Designing an antibody Fv against a Selaginella leucine-rich repeat protein

This site asks a binder to handle opposite charges and water-avoiding surfaces at once. Arginines and tyrosines lie close together in one region, while in another, acidic side chains flank a proline. The target is a leucine-rich repeat-containing N-terminal plant-type domain-containing protein from Selaginella moellendorffii, possibly just one domain of it. All structures and binding effects described here come from computational prediction, and none has been measured.

Target sequence: MRLSSNIITGRIPPELGQLTQVTGLYLDDNAIAGEIPRSLANLTSLQRMNLAQNRLTGKIPVEFLALKRLRYLNVSHNQLTGAIPDGAPLSTMDPENFAGNPGLCGKPLSPCPTKP

Starting design: VH: DVQLQESGPSLVKPSQTLSLTCSVTGDSITSGSWSWIRKFPGNRLEYMGYVFDEGITGYNPSLKSRISITRDTSKNQYYLDLNSVTTEDTATYYCANRRGGYWGQGTLVTVSA VL: DIVLTQSPATLSVTPGNSVSLSCRASQSLFFELHWYQQKSHESPRLLIKAADTRLSGIPSRFSGSGSGTDFTLSINSVETEDFGMYFCQQKLEKLYTFGGGTKLEIK

Folding the sequences together gives this model.
Amino acid sequence: MRLSSNIITGRIPPELGQLTQVTGLYLDDNAIAGEIPRSLANLTSLQRMNLAQNRLTGKIPVEFLALKRLRYLNVSHNQLTGAIPDGAPLSTMDPENFAGNPGLCGKPLSPCPTKP
Amino acid sequence: DVQLQESGPSLVKPSQTLSLTCSVTGDSITSGSWSWIRKFPGNRLEYMGYVFDEGITGYNPSLKSRISITRDTSKNQYYLDLNSVTTEDTATYYCANRRGGYWGQGTLVTVSA
Amino acid sequence: DIVLTQSPATLSVTPGNSVSLSCRASQSLFFELHWYQQKSHESPRLLIKAADTRLSGIPSRFSGSGSGTDFTLSINSVETEDFGMYFCQQKLEKLYTFGGGTKLEIK
């Protein structure tokens, strides 16, 4: 399923998590805002997710660690923040696919800063 | 404009280490990730590996432990070291940004006794 | 490993005619297939990213199509400057492997 280039207005609808048979979700290169819904972790057949080049904010949901079939995640060039959930499948993914989010840290990117 | 330029020896003897430098101008190497690619005689391209951030690398399994890609942010350069070369490593070596929009001109390295 | 098979290996065309170049993947890439041109004595040049998205400055006679395992680069009305090598590249996995190439030459 490729919805690149301007179909979804505003926010990612949490109802997309109901499409449990979807193996690929491409929403890249839009003006999508808001946070990534944790309900996308219900897409247990998902192998690829591309959310790059949007205005997404907040954290990558920790629930994405449950996506055991996920081989590709691209969230580059958004406004995401916080630690990338620590573990497979996320920690082994391409670091370039998380770049362009100044607030992101943790594998596959550089470690998050420690506080005194 | 981003520009990349390879430098290093054009001739290396078998069993030695091939060492190349890529000099980057027009952008900081900390802004992205950077690749080494080689083109064999017969027009076959091989993706050798990349470096991203401090110490984050990925290497083609066919090169096993022979390859090392490092960077020096103070010089805005990154490097290829390929150990234990054979005549099969004769190729034109390119540096490129990993997204593939900017490439160096390439440098031919011949491995010959 | 992902294997990319390009066909034909050589394609002879008279300028003004149109051609299509094939790239087939050993596993689904979805849209993570990219096309490069390399002319004699030049470095590779990225033409098409993500199966179908032409880069800025690339002439409109170049177009890409396909998804999954079967991808096509089309050149409408080939010009003399278009002769050279064409490579597909996958960016699904971190080691961005290339196809074996298609040589486009004058008939």

Numbering is sequential along each chain and follows no antibody scheme. Binder residues carry the prefix VH or VL, and unprefixed residues belong to the target.

In the starting model, VH S33, VH R98 and VH R99 meet the acidic patch formed by loop residue D94 and helical E96, while VH F52 and VH I56 cover P95 and L109. VL F30, VL F31, VL E32 and VL L92 spread over the strand residues Y26, R48 and Y72, and VL D52 pairs with R2. Each round modifies the best design so far and is judged against it.

Round 1. Q: What follows from VH S33D, VH R98T and VL K94L? A: The set is predicted to be damaging and is dropped. No reliable pose emerges. Previously, VH S33 in CDR-H1 hydrogen-bonds to E96, VH R98 in CDR-H3 forms salt bridges with D94 and E96, and VL K94 in CDR-L3 bonds to the T92 backbone. Adding a negative charge and removing positive ones plausibly suits this acidic patch poorly, though no substitution can be blamed individually.

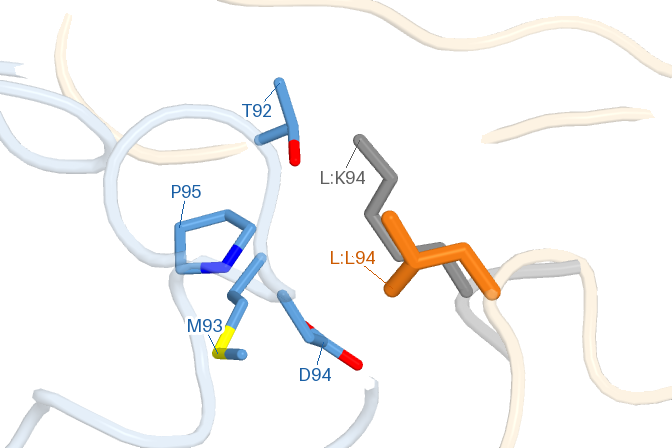
VL K94L is overlaid on the earlier design's pose near T92, M93, D94 and P95, with the old side chain gray, the new one orange and target residues blue. Each close-up shows one of several predicted models, with close polar atoms joined by dashes; the text counts only contacts that most of the models share.

Round 2. Q: How does VL K94T fare alone? A: It is predicted to be damaging, so lysine stays. Lysine reaches the T92 backbone and lies against M93 and D94, whereas the threonine variant cannot be placed with confidence. A short, neutral side chain probably lacks the reach and charge this spot favors.

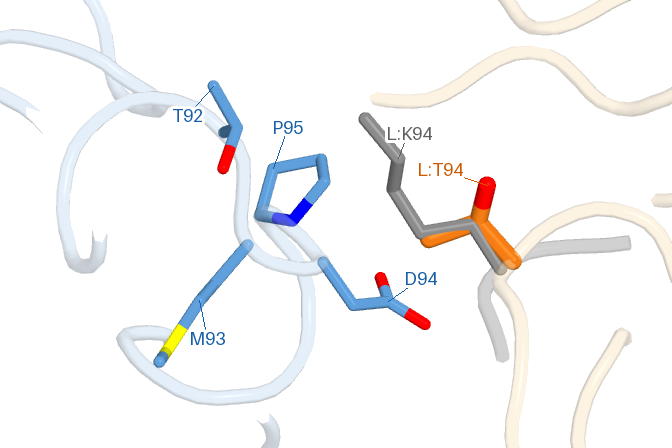
VL K94T is shown with T92, M93, D94 and P95.

Round 3. Q: What happens with VH S33R and VL S28T? A: The pair is predicted to be damaging and is discarded. The binding pose becomes uncertain. VL S28 in CDR-L1 only grazes R48 and R71, while VH S33 bonds directly to E96. Arginine complements glutamate in charge but may be too bulky here, although this round cannot separate the substitutions.

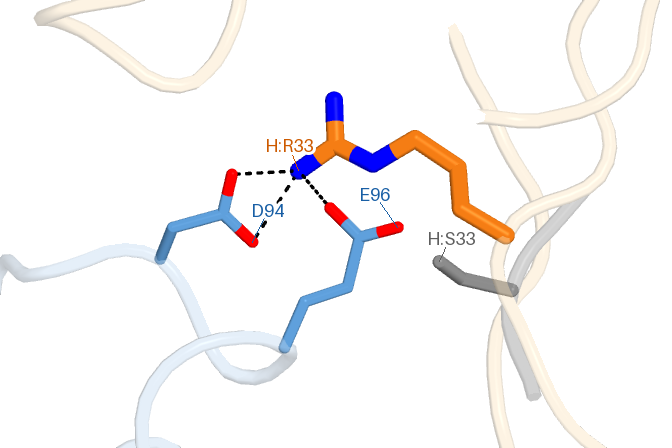
VH S33R appears beside D94 and E96.

Round 4. Q: What is the effect of VH D53Q in CDR-H2? A: This substitution is predicted to be advantageous and is carried forward. Aspartate hydrogen-bonds to S110, yet glutamine makes no lasting contact. Elsewhere, VH E54 takes over the S110 bond, VH Y50 settles against P95 and VL E93 forms a salt bridge with R71, while VH S33 loses its bond to E96. The benefit may be indirect, arising from a resettled interface or less negative charge near an acidic surface.

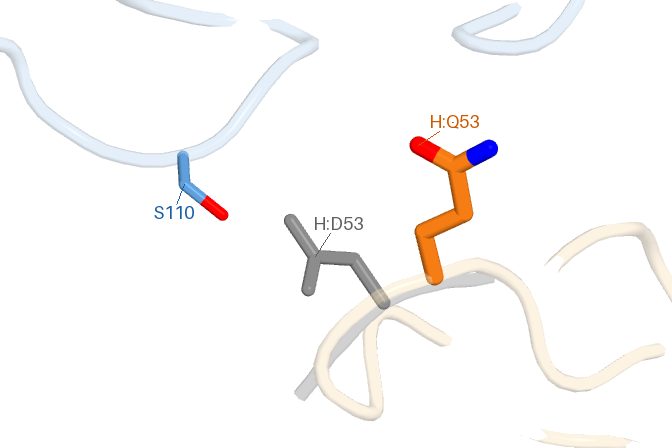
VH D53Q is drawn with S110.

Round 5. Q: What comes of VH F52Y, VL F31W and VL L92F? A: Together they are predicted to be advantageous, and all three join the best design so far. VH Y52 in CDR-H2 keeps P95 and E96 but gives up A99 and L109. VL W31 in CDR-L1 still lies against R2 and Y26. VL F92 in CDR-L3 leaves Y72, stays on R48 and adds a hydrogen bond to it through its own backbone.

Meanwhile, VH S33 regains E96, VH I56 trades L109 for P95, and the contacts of VH Y50 with P95 and VH E54 with S110 lapse. Broad aromatic faces generally pack well against arginine, tyrosine and proline, which may explain the shared gain.

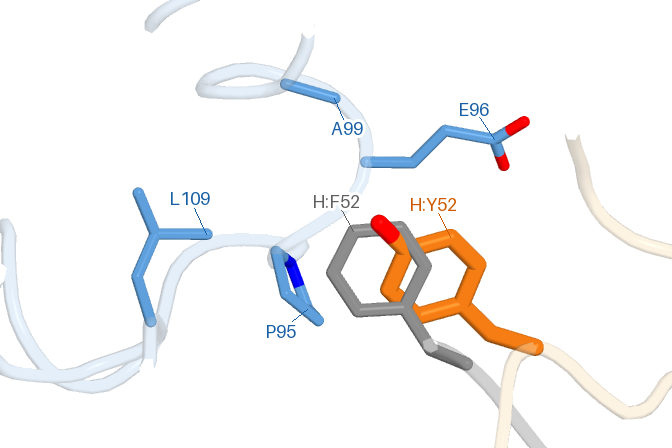
VH F52Y is shown with P95, E96, A99 and L109.

Round 6. Q: How do VH S33Q, VL F30L and VL D52E perform? A: The combination is predicted to be severely damaging and is set aside. No trustworthy pose remains. VL F30 in CDR-L1 normally covers T23, G24, Y26, Q47 and R48, a broad surface that leucine may fill poorly. The other substitutions lengthen side chains that already reach their partners, VH S33 at E96 and VL D52, in CDR-L2, at R2. Any of them could contribute.

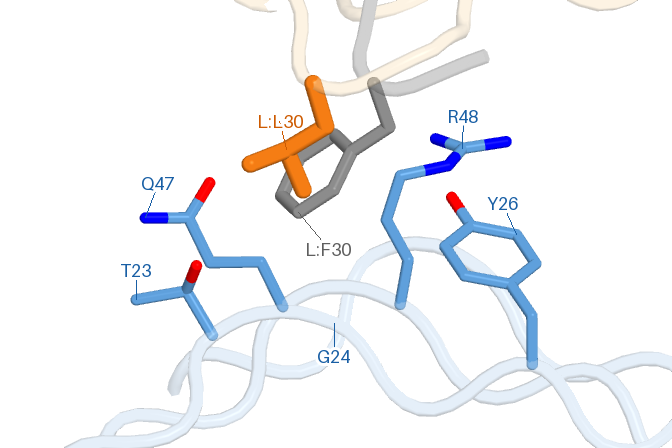
VL F30L appears with T23, G24, Y26, Q47 and R48.

Round 7. Q: What does VH Y50D do in CDR-H2? A: It is predicted to be highly damaging, and tyrosine is retained. The ring only brushes D94, yet replacing it leaves no dependable pose. That faint contact hardly explains the size of the effect. Aspartate may repel D94, or the ring may support neighboring binder loops.

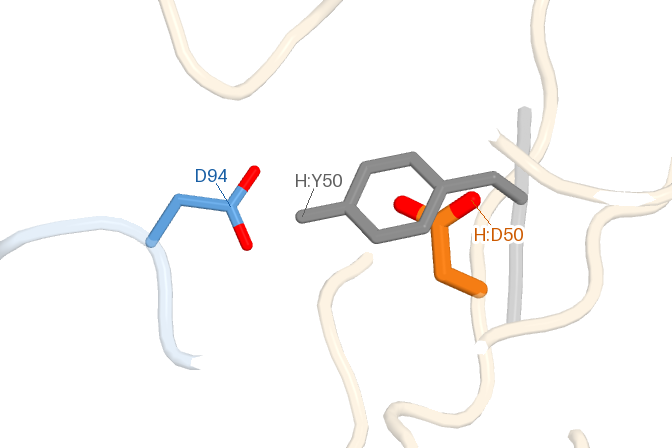
VH Y50D is drawn beside D94.

Round 8. Q: What results from VH I56L with VH R99S? A: The pair is predicted to be damaging and is not kept. VH I56 in CDR-H2 rests on P95, but leucine holds no steady contact, suggesting that side-chain branching matters. VH R99 in CDR-H3 only skims H77 at this stage, and serine engages nothing consistently. Lost packing, lost positive charge or both may be responsible.

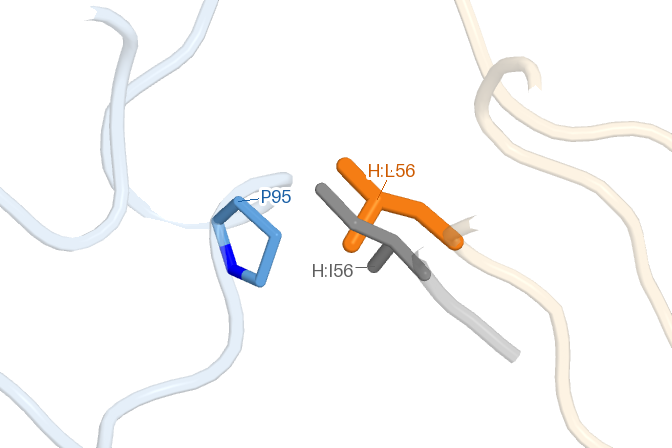
VH I56L is shown with P95.

Round 9. Q: How does the design respond to VL F30W and VL F92Y? A: These substitutions are predicted to be strongly damaging, so both phenylalanines stay. The original rings each lie against R48, and the variant has no convincing pose. Enlarging one ring and adding a hydroxyl to the other may crowd this shared surface, though their separate effects are unknown.

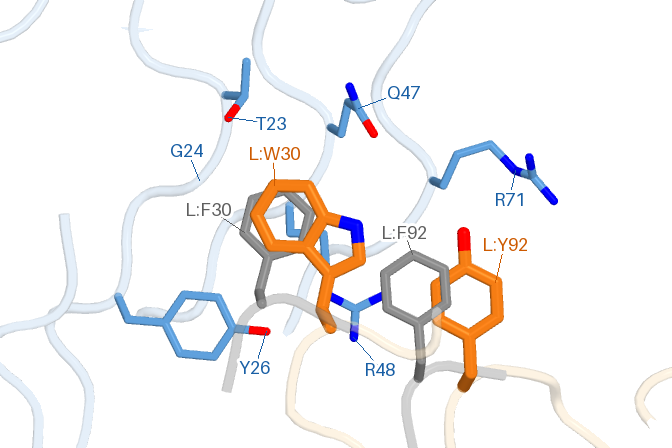
VL F30W and VL F92Y appear with T23, G24, Y26, Q47, R48 and R71.

Round 10. Q: What follows from VH Q53D and VL K94R? A: The pair is predicted to be tolerated, with essentially no net change, and is not adopted. Neither residue at VH 53 contacts the target steadily. VL K94 by now only rests against D94, while arginine keeps that contact and bonds to the T92 backbone. A gain there might be offset by reversing round 4, but both substitutions could also be neutral.

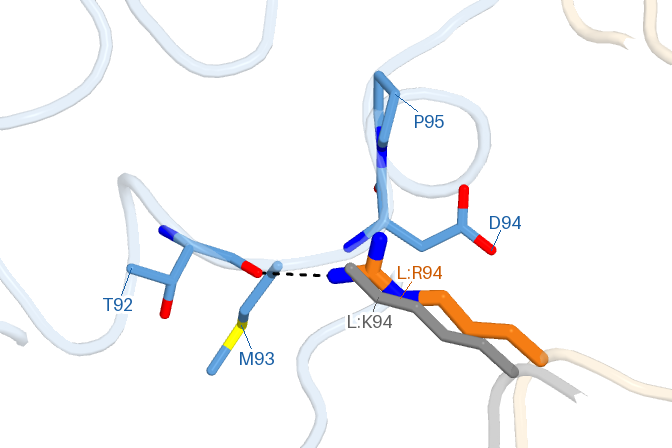
VL K94R is drawn with T92, M93, D94 and P95.

Round 11. Q: What happens when VH S33Y accompanies VH R98K? A: A severely damaging effect is predicted, and neither is kept. The model cannot settle on a pose. VH S33 holds E96 through side-chain and backbone hydrogen bonds, which a large ring could disrupt. Lysine preserves the charge of VH R98 but lacks the broad guanidinium group that spans D94 and E96. Either change could account for the result.

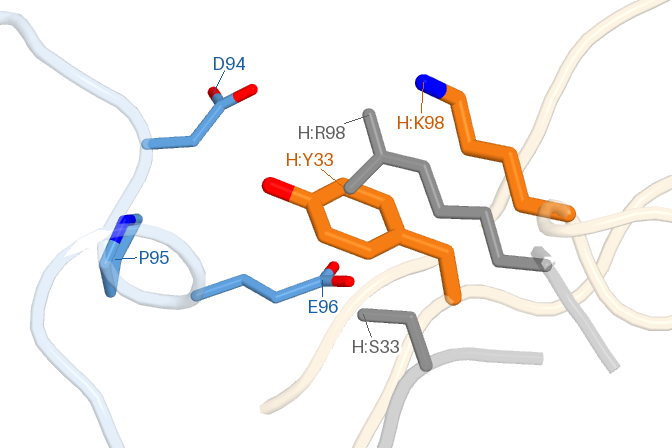
VH S33Y and VH R98K are shown with D94, P95 and E96.

Round 12. Q: How does VH S33R fare by itself? A: It is predicted to be highly damaging, so serine remains. The close hydrogen bonding to E96 gives way to an unresolved pose. With the substitution isolated, opposite charge evidently does not suffice. A need for a small residue would fit this result and the earlier ones involving aspartate, glutamine and tyrosine.

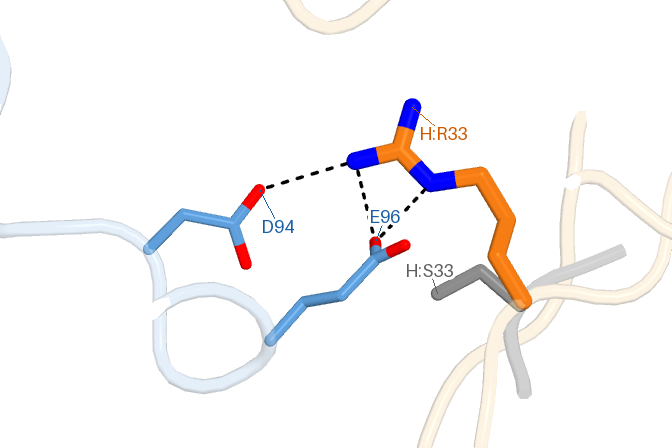
VH S33R appears next to D94 and E96.

Round 13. Q: What is the effect of VH Y52I, VL E32A and VL F92L? A: The set is predicted to be very damaging and is dropped. It yields no reliable pose. The substitutions remove the rings lying on P95 and R48, along with the CDR-L1 glutamate that bonds to Y26 and forms a salt bridge with R48. Leucine at VL 92 is compatible with a pose in earlier designs, which casts suspicion on the other changes without isolating either.

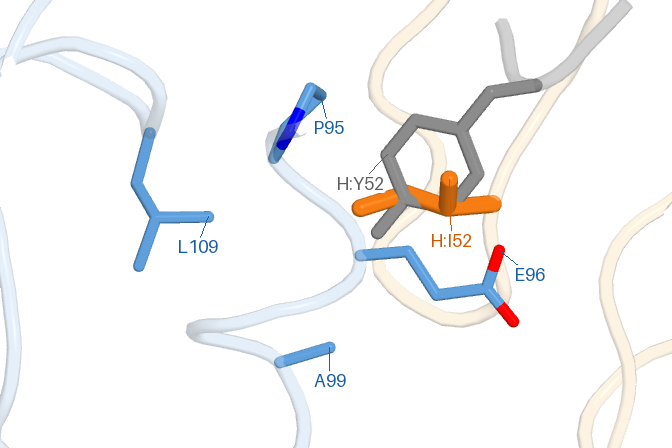
VH Y52I is drawn with P95, E96, A99 and L109.

Round 14. Q: What comes of VH Y52F, VH Q53N and VL W31F? A: The trio is predicted to be strongly damaging and is discarded. The pose becomes uncertain when smaller rings replace VH Y52, on P95 and E96, and VL W31, on R2 and Y26. Yet both phenylalanines occur in the starting design, and VH Q53 has no steady contact to lose. The contacts do not explain so large a drop, which may depend on the combination.

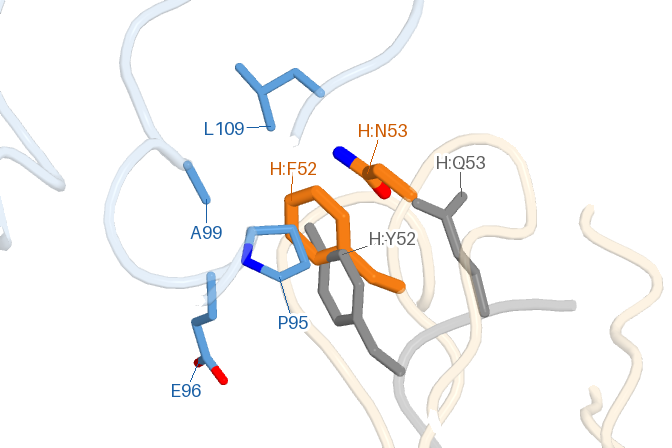
VH Y52F and VH Q53N are shown with P95, E96, A99 and L109.

Round 15. Q: How do VH S33Y, VH R98Y and VL Q27W perform? A: They are predicted to be severely damaging, and none is retained. No credible pose is found. VL Q27 in CDR-L1 has no stable contact by now, so the likelier cause lies at the acidic patch. There, tyrosines replace both the small E96 partner and the arginine pairing with D94 and E96.

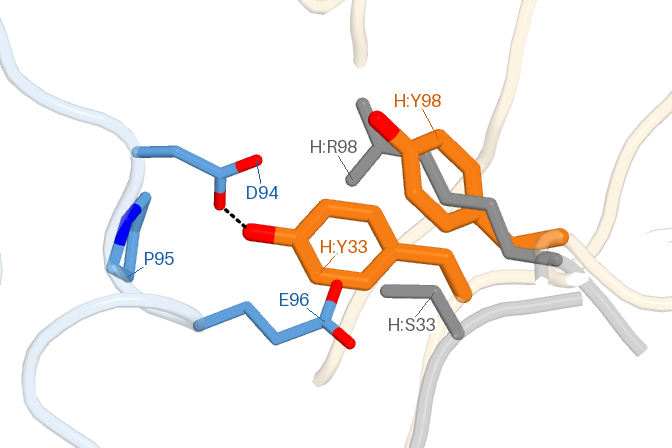
VH S33Y and VH R98Y appear with D94, P95 and E96.

Round 16. Q: What does VL W31Y do alone? A: This substitution is predicted to be damaging, so tryptophan stays. Tyrosine still lies against R2 and Y26, but VH I56 loses touch with P95. The larger indole ring may cover its partners better and help set the angle of the whole Fv.

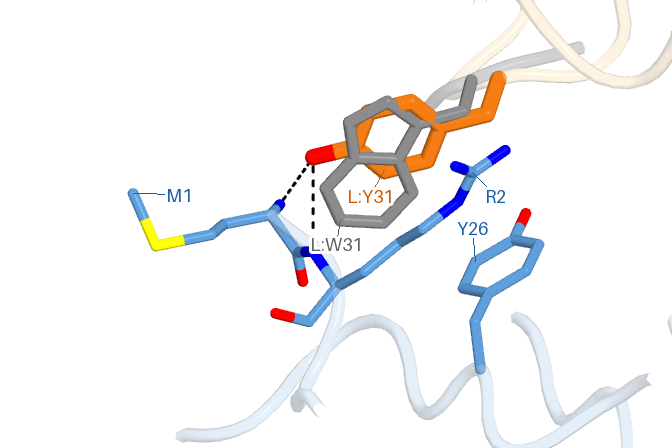
VL W31Y is drawn with M1, R2 and Y26.

Round 17. Q: What results from VH G101P with VL K94R? A: The pair is predicted to be strongly advantageous and becomes the best design so far. VL R94 keeps the D94 contact and hydrogen-bonds to the backbones of T92 and M93. Neither glycine nor proline at VH 101 contacts the target steadily, but nearby VH R99 gains salt bridges with D94 and E96 and packs against E96. Proline may stiffen CDR-H3 in a shape that presents this arginine, although neither substitution is tested alone.

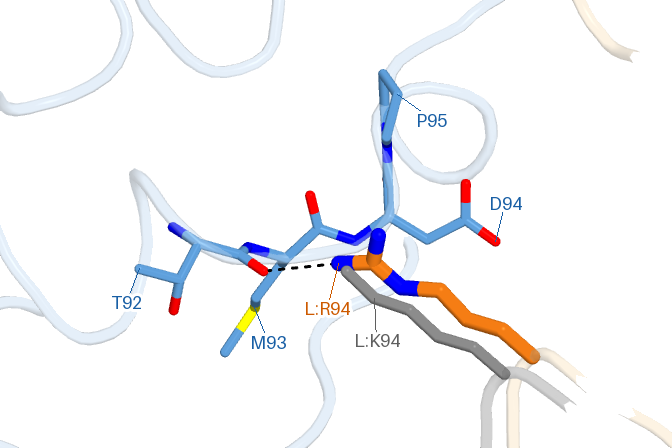
VL K94R is shown beside T92, M93, D94 and P95.

Round 18. Q: How does VL E32I fare? A: It is predicted to be highly damaging, and glutamate is kept. Glutamate packs against Y26, hydrogen-bonds to it and pairs with R48, whereas the isoleucine variant has no dependable pose. A hydrocarbon side chain can supply neither polar interaction, which probably explains the loss.

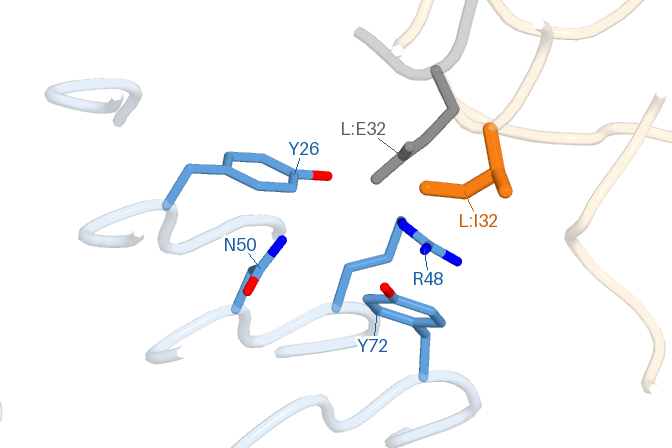
VL E32I appears with Y26, R48, N50 and Y72.

The best design overall comes from round 17. It carries VH F52Y, VH D53Q, VH G101P, VL F31W, VL L92F and VL K94R, has a confidently modelled interface, and is predicted to bind far better than the starting design.

Final design: VH: DVQLQESGPSLVKPSQTLSLTCSVTGDSITSGSWSWIRKFPGNRLEYMGYVYQEGITGYNPSLKSRISITRDTSKNQYYLDLNSVTTEDTATYYCANRRGPYWGQGTLVTVSA VL: DIVLTQSPATLSVTPGNSVSLSCRASQSLFWELHWYQQKSHESPRLLIKAADTRLSGIPSRFSGSGSGTDFTLSINSVETEDFGMYFCQQKFERLYTFGGGTKLEIK

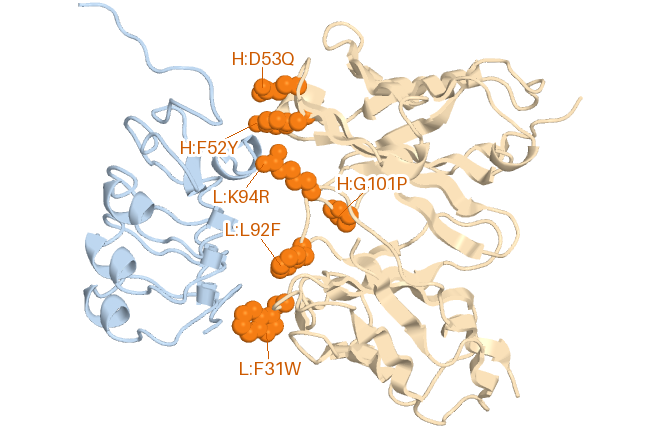
The whole final complex shows the target in pale blue, the binder in pale orange and side chains that differ from the start as orange spheres.

At the acidic patch, the predictions favor long, positive side chains. VH R98 and VH R99 pair with D94 and E96, VH R99 also bonds to N97, and VL R94 reaches the T92 and M93 backbone. Beside them, VH 33 appears to need a small hydrogen-bonding residue such as serine, while VH Y52 and VH I56 cover P95. Away from direct contact, the favored design has glutamine at VH 53 and proline at VH 101.

Around R2, Y26 and R48, the predictions favor fitted aromatic rings alongside acidic partners. These are phenylalanine at VL 30 and VL 92, tryptophan at VL 31, VL E32 for Y26 and R48, and VL D52 for R2, which also bonds to the VL A50 backbone.

Single substitutions give the clearest warnings, arguing against bulk at VH 33, an acid at VH 50, a short neutral residue at VL 94, a smaller ring at VL 31 and a nonpolar residue at VL 32. Replacing VH R98 or resizing VL F30 also looks unfavorable in the models, though that evidence comes only from combinations.